Engineer: What surface does the binder cover? The target is a Bet v I/Major latex protein domain-containing protein from Asteraceae, and the binder is a 64-residue minibinder.

Target sequence: MNTLHQPITKMFGTLSEEAEVKVPASKAWALYGTLELAKAAAGKMLEAVDVEEGDGGAGTILKLTLLPGLGFKYYKEKFTKVDNENKVKETEIVEGGFLDIGFILYRIRIEIKENPNDDTGSSCVVKLTLEYEVKEEAAANASLVTNAPLLALLSVGSEHLLKSN

Starting binder: MSEEELTPREREIYERMQRAIEEREERGKLSPQTAIYYRIVADSIPYGVSIELAERAFEELEKR

Co-folded model of the target and the binder:
Amino acid sequence: MNTLHQPITKMFGTLSEEAEVKVPASKAWALYGTLELAKAAAGKMLEAVDVEEGDGGAGTILKLTLLPGLGFKYYKEKFTKVDNENKVKETEIVEGGFLDIGFILYRIRIEIKENPNDDTGSSCVVKLTLEYEVKEEAAANASLVTNAPLLALLSVGSEHLLKSN
Amino acid sequence: MSEEELTPREREIYERMQRAIEEREERGKLSPQTAIYYRIVADSIPYGVSIELAERAFEELEKR
Repeated sequence: MNTLHQPITKMFGTLSEEAEVKVPASKAWALYGTLELAKAAAGKMLEAVDVEEGDGGAGTILKLTLLPGLGFKYYKEKFTKVDNENKVKETEIVEGGFLDIGFILYRIRIEIKENPNDDTGSSCVVKLTLEYEVKEEAAANASLVTNAPLLALLSVGSEHLLKSN
Repeated sequence: MSEEELTPREREIYERMQRAIEEREERGKLSPQTAIYYRIVADSIPYGVSIELAERAFEELEKR
């Protein structure tokens, strides 16, 4: 410890990744904006997905069981926004996972955007944004947040969309 | 499983990613969970995942 400093009272962060997918925005939204995304991730990123509440709209709660040996056994997420018109979905962890290690917020925003390089409507851009906040006493744990889950989810989603096209 | 053949560009990025993941694991620079996520990106290339997405993952690995 070289010096005494005023501690950072909170740690806020945001990460985003995006991918072009050669499918129409409506097809991408049918995956990313619904329960189909979690189903596509099951067996690849997750051991199991259980719907505890809701039918895929705002207020839906999922229990996500992680693959064995990955630290957390499960977490629950809530769909806090499902905007079908603008193709925007937001989810937040509401139990377990990062909340068990001092996170106050762990939110993923999914946006299906028009591809600016394509005026035919045969492709789109999927953008994932992760927003997080960590309690002061757990600030060191902010370093555990990476873009890897965003990239993995984009990969699973793109693979699903391209094979089902 | 995956296609038997990748395009030359797909093969290049796939092989570079796998080596980058392995190297970081050997140096203790990746958690097991993070390594699994990057492997998912690499393993999806044969199924038509955008090479741009895979290149983005490779860039993040190189920072480690």

Analyst: Mostly one target helix, from Asn147 to Lys163, with small and nonpolar residues such as Ala148, Leu151 and Ala152 along its face. Loops carrying Met45 and Leu70 lie to one side, and a strand carrying Glu17 to the other. The binder meets this surface with its second and third helices. All structures and binding outcomes here are computed predictions, not laboratory measurements.

Engineer: We begin with Q33F, Y37I, V49T and L53F. Binder Gln33 touches target Leu70, and Tyr37 covers Met45, Ala148, Pro149 and Ala152. Val49 lies against Ser155 and Glu159, and Leu53 against Leu154 and Ser155. What happens?

Analyst: The set is predicted to weaken binding, so the start remains the working design. Phe33 moves to target Phe98, Ile37 keeps only Ala148 and Pro149, Thr49 hydrogen-bonds to Ser155, and Phe53 adds Ala19 and Leu151. Binder Tyr38 loses its hydrogen bond to Asn147. With gains and losses mixed, no single mutation can be blamed.

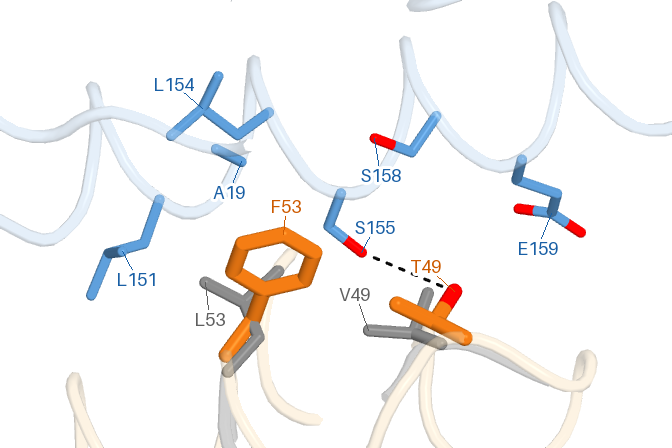
L53F and V49T near target Leu151, Leu154 and Ser155, with the old binder laid onto the new pose, old side chains in gray, new ones in orange and target residues in blue. Here and below, any dashes link polar atoms that lie close in one sampled model; a bond that most other predictions lack is treated as absent in the text.

Engineer: What about Y37D alone, replacing the ring that spans target Met45, Ala148, Pro149 and Ala152?

Analyst: The calculation favors it, and it becomes the working design. Asp37 touches Ala148 and Ala152. Binder Ile36 gains Leu67, Arg56 gains Leu151, and Glu60 no longer sits close to the like-charged target Glu17. A short polar side chain here may let the binder settle better against the helix.

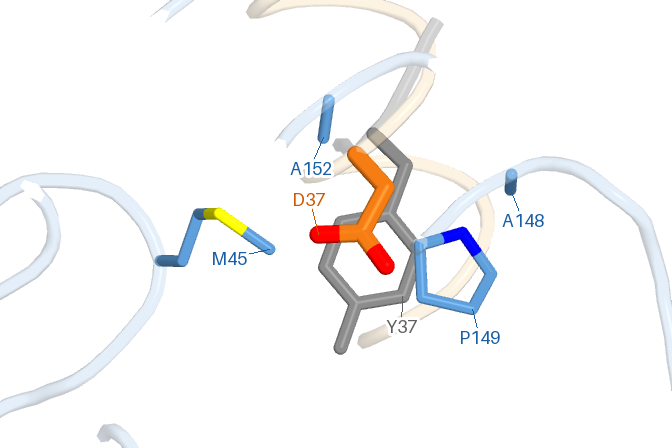
Y37D beside target Met45, Ala148, Pro149 and Ala152.

Engineer: The next step combines Q33P, S44F, R56K and E60K. Binder Gln33 now hydrogen-bonds to the target's Met45 backbone and touches Leu70, while Ser44 meets Ser155. Arg56 forms a salt bridge with Glu17, bonds to the Glu18 backbone and touches Leu151. Glu60 rests on Thr146 and Asn147.

Analyst: These are predicted to weaken binding greatly and are dropped. The binder has no reliable placement, so there are no new contacts to read. Proline could disturb the helix, phenylalanine could crowd Ser155, and the lysines alter polar contacts, but these causes cannot be separated.

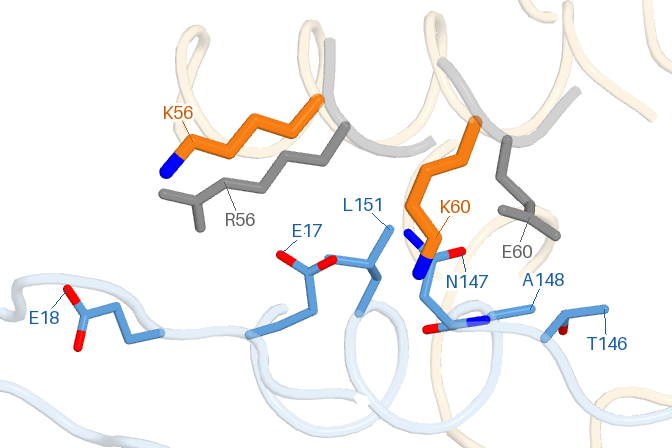
R56K and E60K near target Glu17, Thr146 and Asn147, with the variant laid onto the earlier design's pose.

Engineer: And T34I with Y47Q? Binder Thr34 only grazes target Thr146 and Ala148, while Tyr47 lies against Glu159 and Lys163.

Analyst: This pair is predicted to strengthen binding greatly, and both mutations enter the working design. Ile34 makes fuller contact with Thr146 and Ala148, and Gln47 keeps Glu159. The gain comes despite lost hydrogen bonds from binder Tyr38 to Asn147 and from Arg56 to the Glu18 backbone. Added nonpolar contact could help, as could a flexible amide by the helix's charged end, though this step cannot tell which.

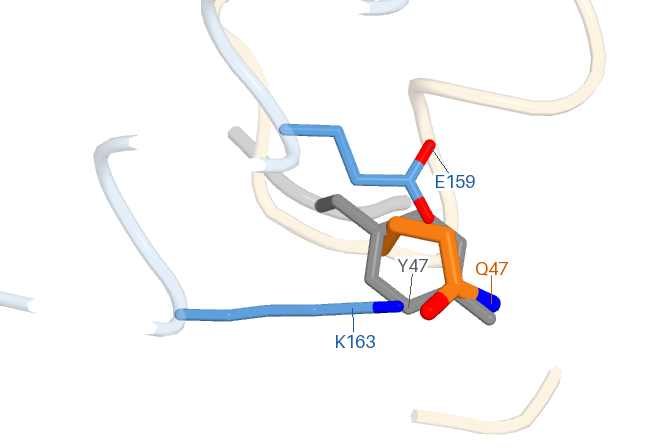
Y47Q beside target Glu159 and Lys163.

Engineer: Now take D37N and V41I. Binder Asp37 currently touches target Ala148, Pro149 and Ala152, and Val41 touches Leu151.

Analyst: Predicted binding is about the same, so neither is kept. Asn37 has the same partners and Ile41 adds Ala152. Binder Ile34 also reaches Pro149, and Gln47 hydrogen-bonds to Lys163. This suggests that position 37 needs no negative charge, and that a compact polar side chain is enough.

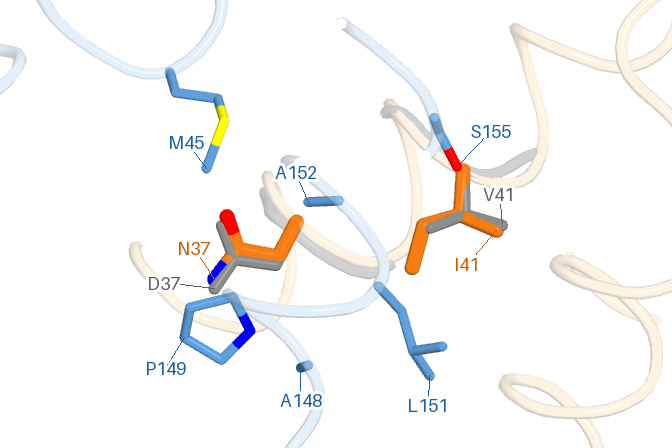
D37N and V41I near target Ala148, Pro149, Leu151 and Ala152.

Engineer: How do I36R, Y38F, S44G and V49I fare? Binder Ile36 contacts target Leu67 and Leu70, and Tyr38 contacts Ala148. Ser44 skims Ser155 and Glu159, and Val49 meets Ser158 and Glu159.

Analyst: They are favored by the calculation, and all are carried forward. Arg36 lies along Met45 and hydrogen-bonds to its backbone. Phe38 keeps Ala148, Gly44 remains marginal, and Ile49 sits on Ser155 and Ser158. Elsewhere in the binder, the Ile40 backbone bonds to Ser155, Val41 touches that serine, and Glu60 bonds to Asn147, while Arg56 leaves Leu151. A closer fit around Ser155 and the new hydrogen bonds plausibly help, but the credit belongs to the group.

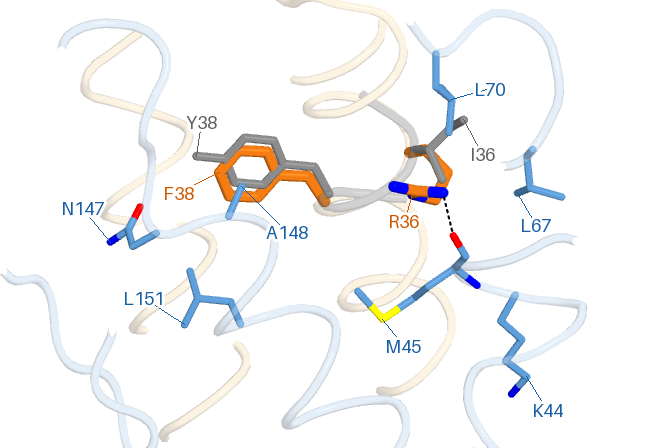
I36R and Y38F near target Met45, Leu67, Leu70 and Ala148.

Engineer: What do E3I and R39K do? Neither binder Glu3 nor Arg39 has a lasting contact with the target.

Analyst: They leave predicted binding essentially unchanged and are not adopted. The replacements make no lasting contact either, which probably explains it.

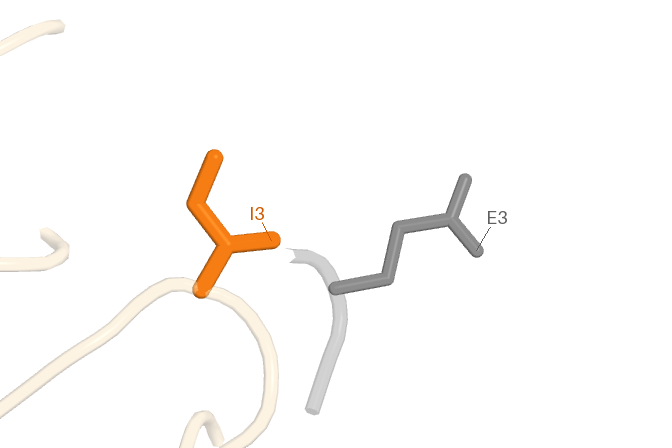
E3I, with no target residue close enough to be drawn.

Engineer: Consider G48V and L53Y. Binder Gly48, in a loop, brushes target Leu162, and Leu53 nestles against Ala19, Leu154 and Ser155.

Analyst: The calculation strongly disfavors them, and the working design stands. No dependable bound arrangement emerges. Tyrosine may be too bulky where leucine fits between target strand and helix, or the loop may need a backbone shape that glycine allows and valine resists.

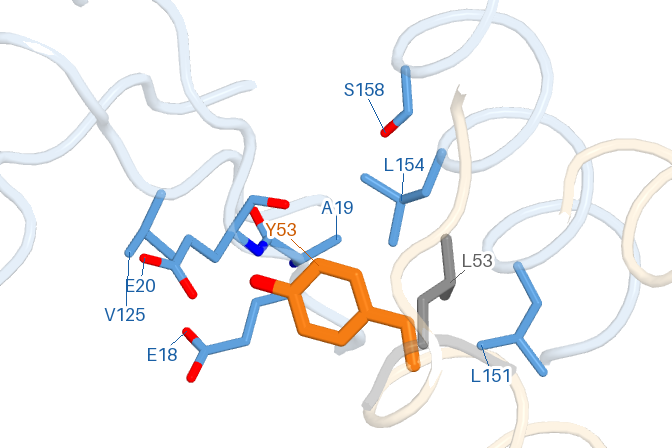
L53Y near target Ala19, Leu151 and Leu154, with the variant laid onto the earlier design's pose.

Engineer: Then comes R36A, I40S, V41I and I49R. Binder Arg36 bonds to the target's Met45 backbone. Ile40 touches Met45 and Ala152, with its backbone bonded to Ser155. Val41 meets Leu151 and Ser155, and Ile49 meets Ser155 and Ser158.

Analyst: Binding is predicted to weaken sharply, so the set is discarded. The binder shifts, and Ala36 and Ser40 lose steady contact with the target. Ile41 touches Ala148, Leu151 and Ala152. Arg49 forms a salt bridge with Glu159 but also approaches the positive Lys44. Losing the hold on Met45 is a plausible cause, while V41I is a weaker suspect because it was tolerated alongside D37N.

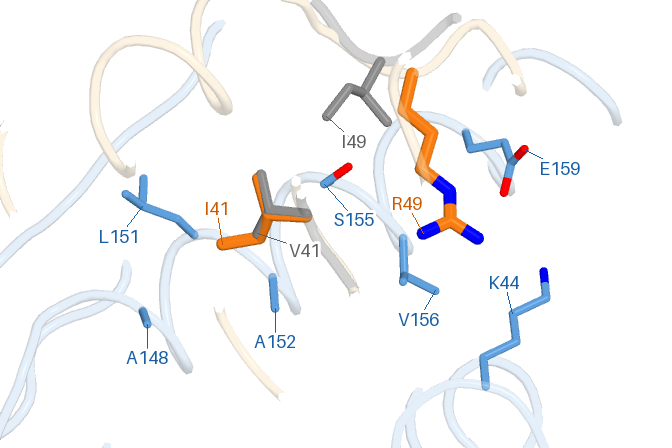
I49R and V41I near target Lys44, Leu151, Ser155 and Glu159, with the old binder laid onto the new pose.

Engineer: Suppose E3I is paired with E26R. Binder Glu26, in the first helix, has no steady target partner, just like Glu3.

Analyst: The prediction hardly moves, and neither is retained. Both new residues stay out of the interface, so even a charge reversal seems to matter little there.

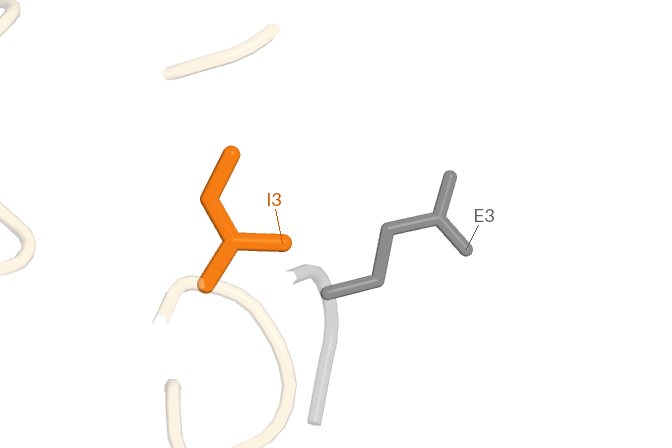
E3I, shown without target residues because none is near enough.

Engineer: What about R36D, V41A, I49G and L53F? Binder Arg36 holds target Met45. Val41, Ile49 and Leu53 all touch Ser155, with Val41 also on Leu151, Ile49 on Ser158, and Leu53 on Ala19 and Leu154.

Analyst: That combination is heavily disfavored by the calculation and is set aside. The binder's position becomes uncertain. Aspartate probably cannot replace arginine's bond to the backbone, and alanine and glycine remove nonpolar surface. Every variant with an aromatic residue at 53 has fared worse, though always with other mutations present.

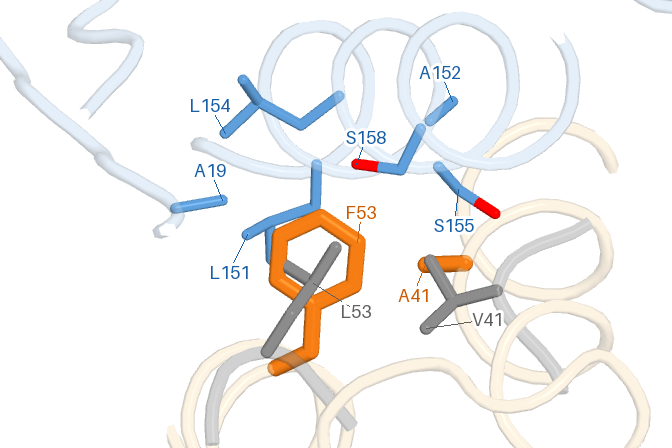
L53F and V41A near target Ala19, Leu151, Leu154 and Ser155.

Engineer: And Q33M by itself? Binder Gln33 rests against target Leu70.

Analyst: Predicted binding stays level, so glutamine remains. Met33 touches the same leucine, suggesting that a more hydrophobic side chain of similar length adds little at this edge.

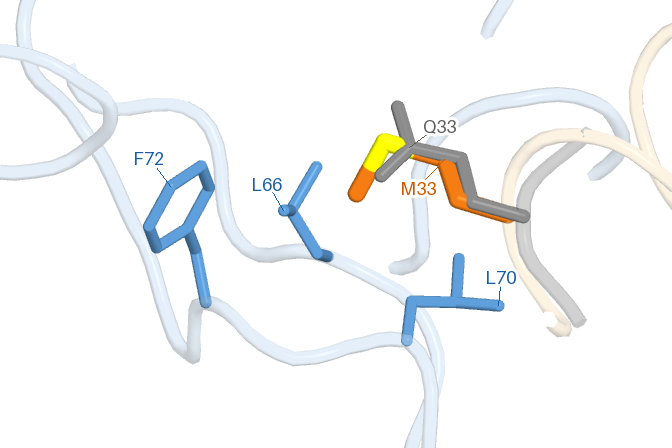
Q33M near target Leu66, Leu70 and Phe72.

Engineer: Does E5D matter? Binder Glu5 is in a loop with no regular target contact.

Analyst: It is neutral in the calculation and is not kept. Asp5 preserves the charge and likewise finds no partner.

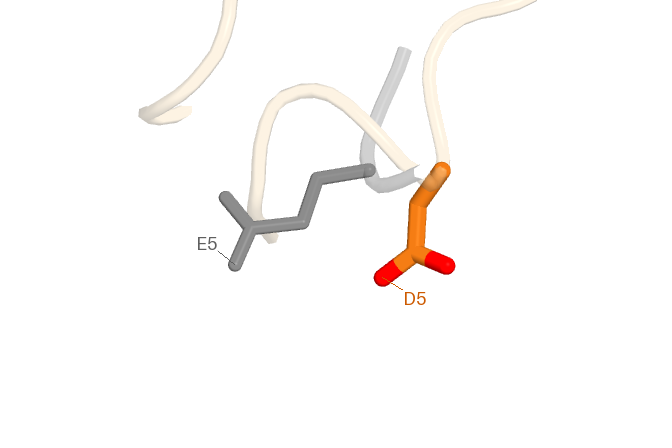
E5D, with no target residue within drawing range.

Engineer: This step joins Q18K to Q33M. Binder Gln18 makes no steady contact, and Gln33 touches target Leu70.

Analyst: No appreciable change in binding is predicted, and the working design holds. Lys18 stays off the target and Met33 keeps Leu70. Binder Glu52 is no longer close to target Glu20, but easing that like-charge pairing brings no evident benefit.

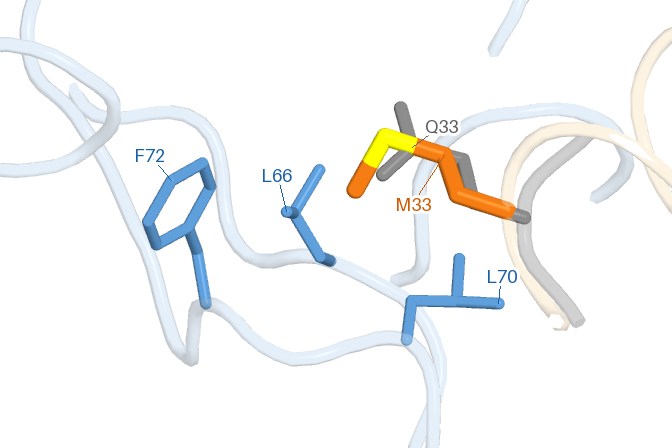
Q33M alongside target Leu66, Leu70 and Phe72.

Engineer: What follows from R56M and E60V? Binder Arg56 has its salt bridge to target Glu17, while Glu60 hydrogen-bonds to Asn147 and touches Leu151.

Analyst: The pair is predicted to weaken binding substantially and is rejected. Met56 only brushes Glu17 and Glu18. Val60 still touches Asn147 and Leu151, but its side chain cannot hydrogen-bond. Nonpolar contact apparently cannot stand in for these polar interactions, although their separate shares are unknown.

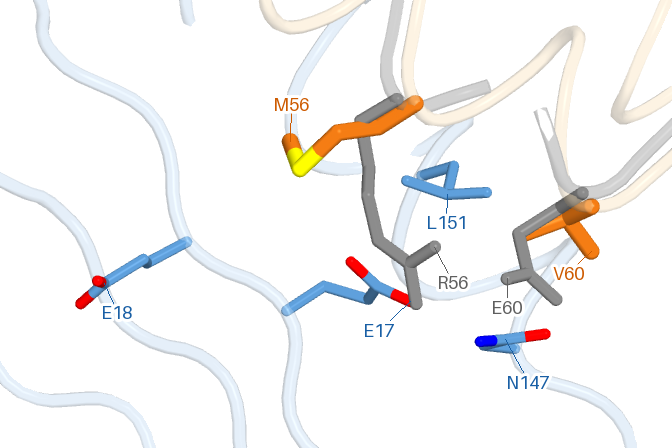
E60V and R56M near target Glu17, Glu18, Asn147 and Leu151.

Engineer: I34T restores the starting residue where binder Ile34 now touches target Thr146. What is the effect?

Analyst: The calculation finds little difference, so Ile34 stays. Thr34 makes only glancing contact with Thr146 and Ala148. This points to Y47Q as the likelier source of the large gain from T34I and Y47Q, although the surrounding binder has changed since.

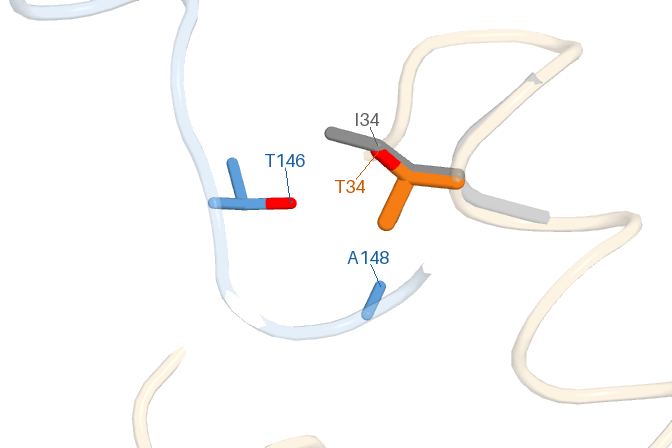
I34T beside target Thr146 and Ala148.

Engineer: And I34T together with G44A? Binder Ile34 contacts target Thr146, and Gly44 lies at the fringe of Ser155 and Glu159.

Analyst: Predicted binding is again much the same, and neither is taken up. Both new residues touch the target only lightly. Target Ser155 loses its bond to the binder's Ile40 backbone and its contact with Val41, so those interactions appear dispensable.

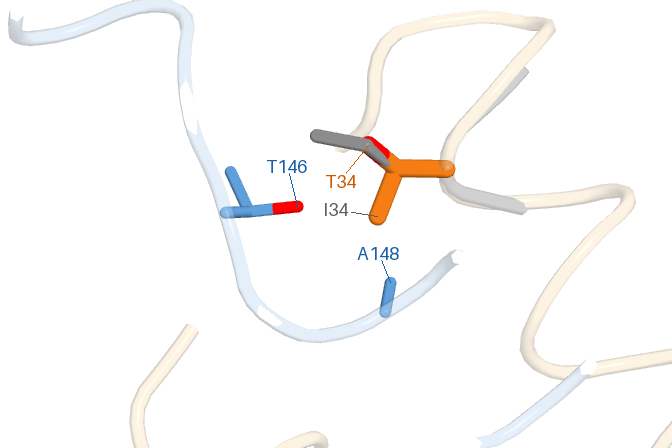
I34T near target Thr146 and Ala148.

Engineer: Which design comes out best overall?

Analyst: The one carrying T34I, I36R, Y37D, Y38F, S44G, Y47Q and V49I. It is predicted to bind far more strongly than the start, and its interface is modelled with confidence.

Final binder: MSEEELTPREREIYERMQRAIEEREERGKLSPQIARDFRIVADGIPQGISIELAERAFEELEKR

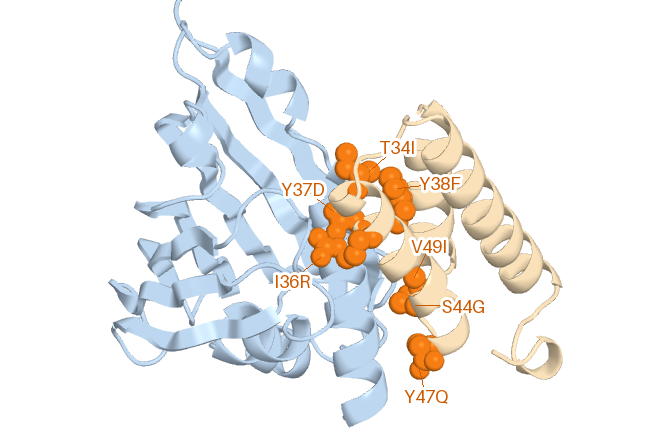
The whole final complex, with the target in pale blue, the binder in pale orange and side chains that differ from the start as orange spheres.

Engineer: So what does this target want from a binder?

Analyst: The predictions favor a nonpolar center with polar contacts around it. Binder Ile40, Val41, Ile49 and Leu53 supply medium-sized aliphatic side chains against target Met45 and the helix from Leu151 to Ser158, with Phe38 on Ala148. Position 37 prefers aspartate to tyrosine, with asparagine apparently comparable, and glutamine seems to suit 47 beside Glu159. At the rim, the favored design pairs binder Arg36 with the Met45 backbone, Arg56 with Glu17, and Glu60 with Asn147.

Binder position 33 accepts glutamine or methionine, 34 isoleucine or threonine, and 44 glycine or alanine, while the changes tried away from the interface make little difference. The predictions argue against shrinking the central side chains, removing the polar partners at 36, 56 and 60, placing proline at 33, or adding bulk at 44, 48 or 53. Those warnings all rest on combined mutations, so each is less certain for a single position.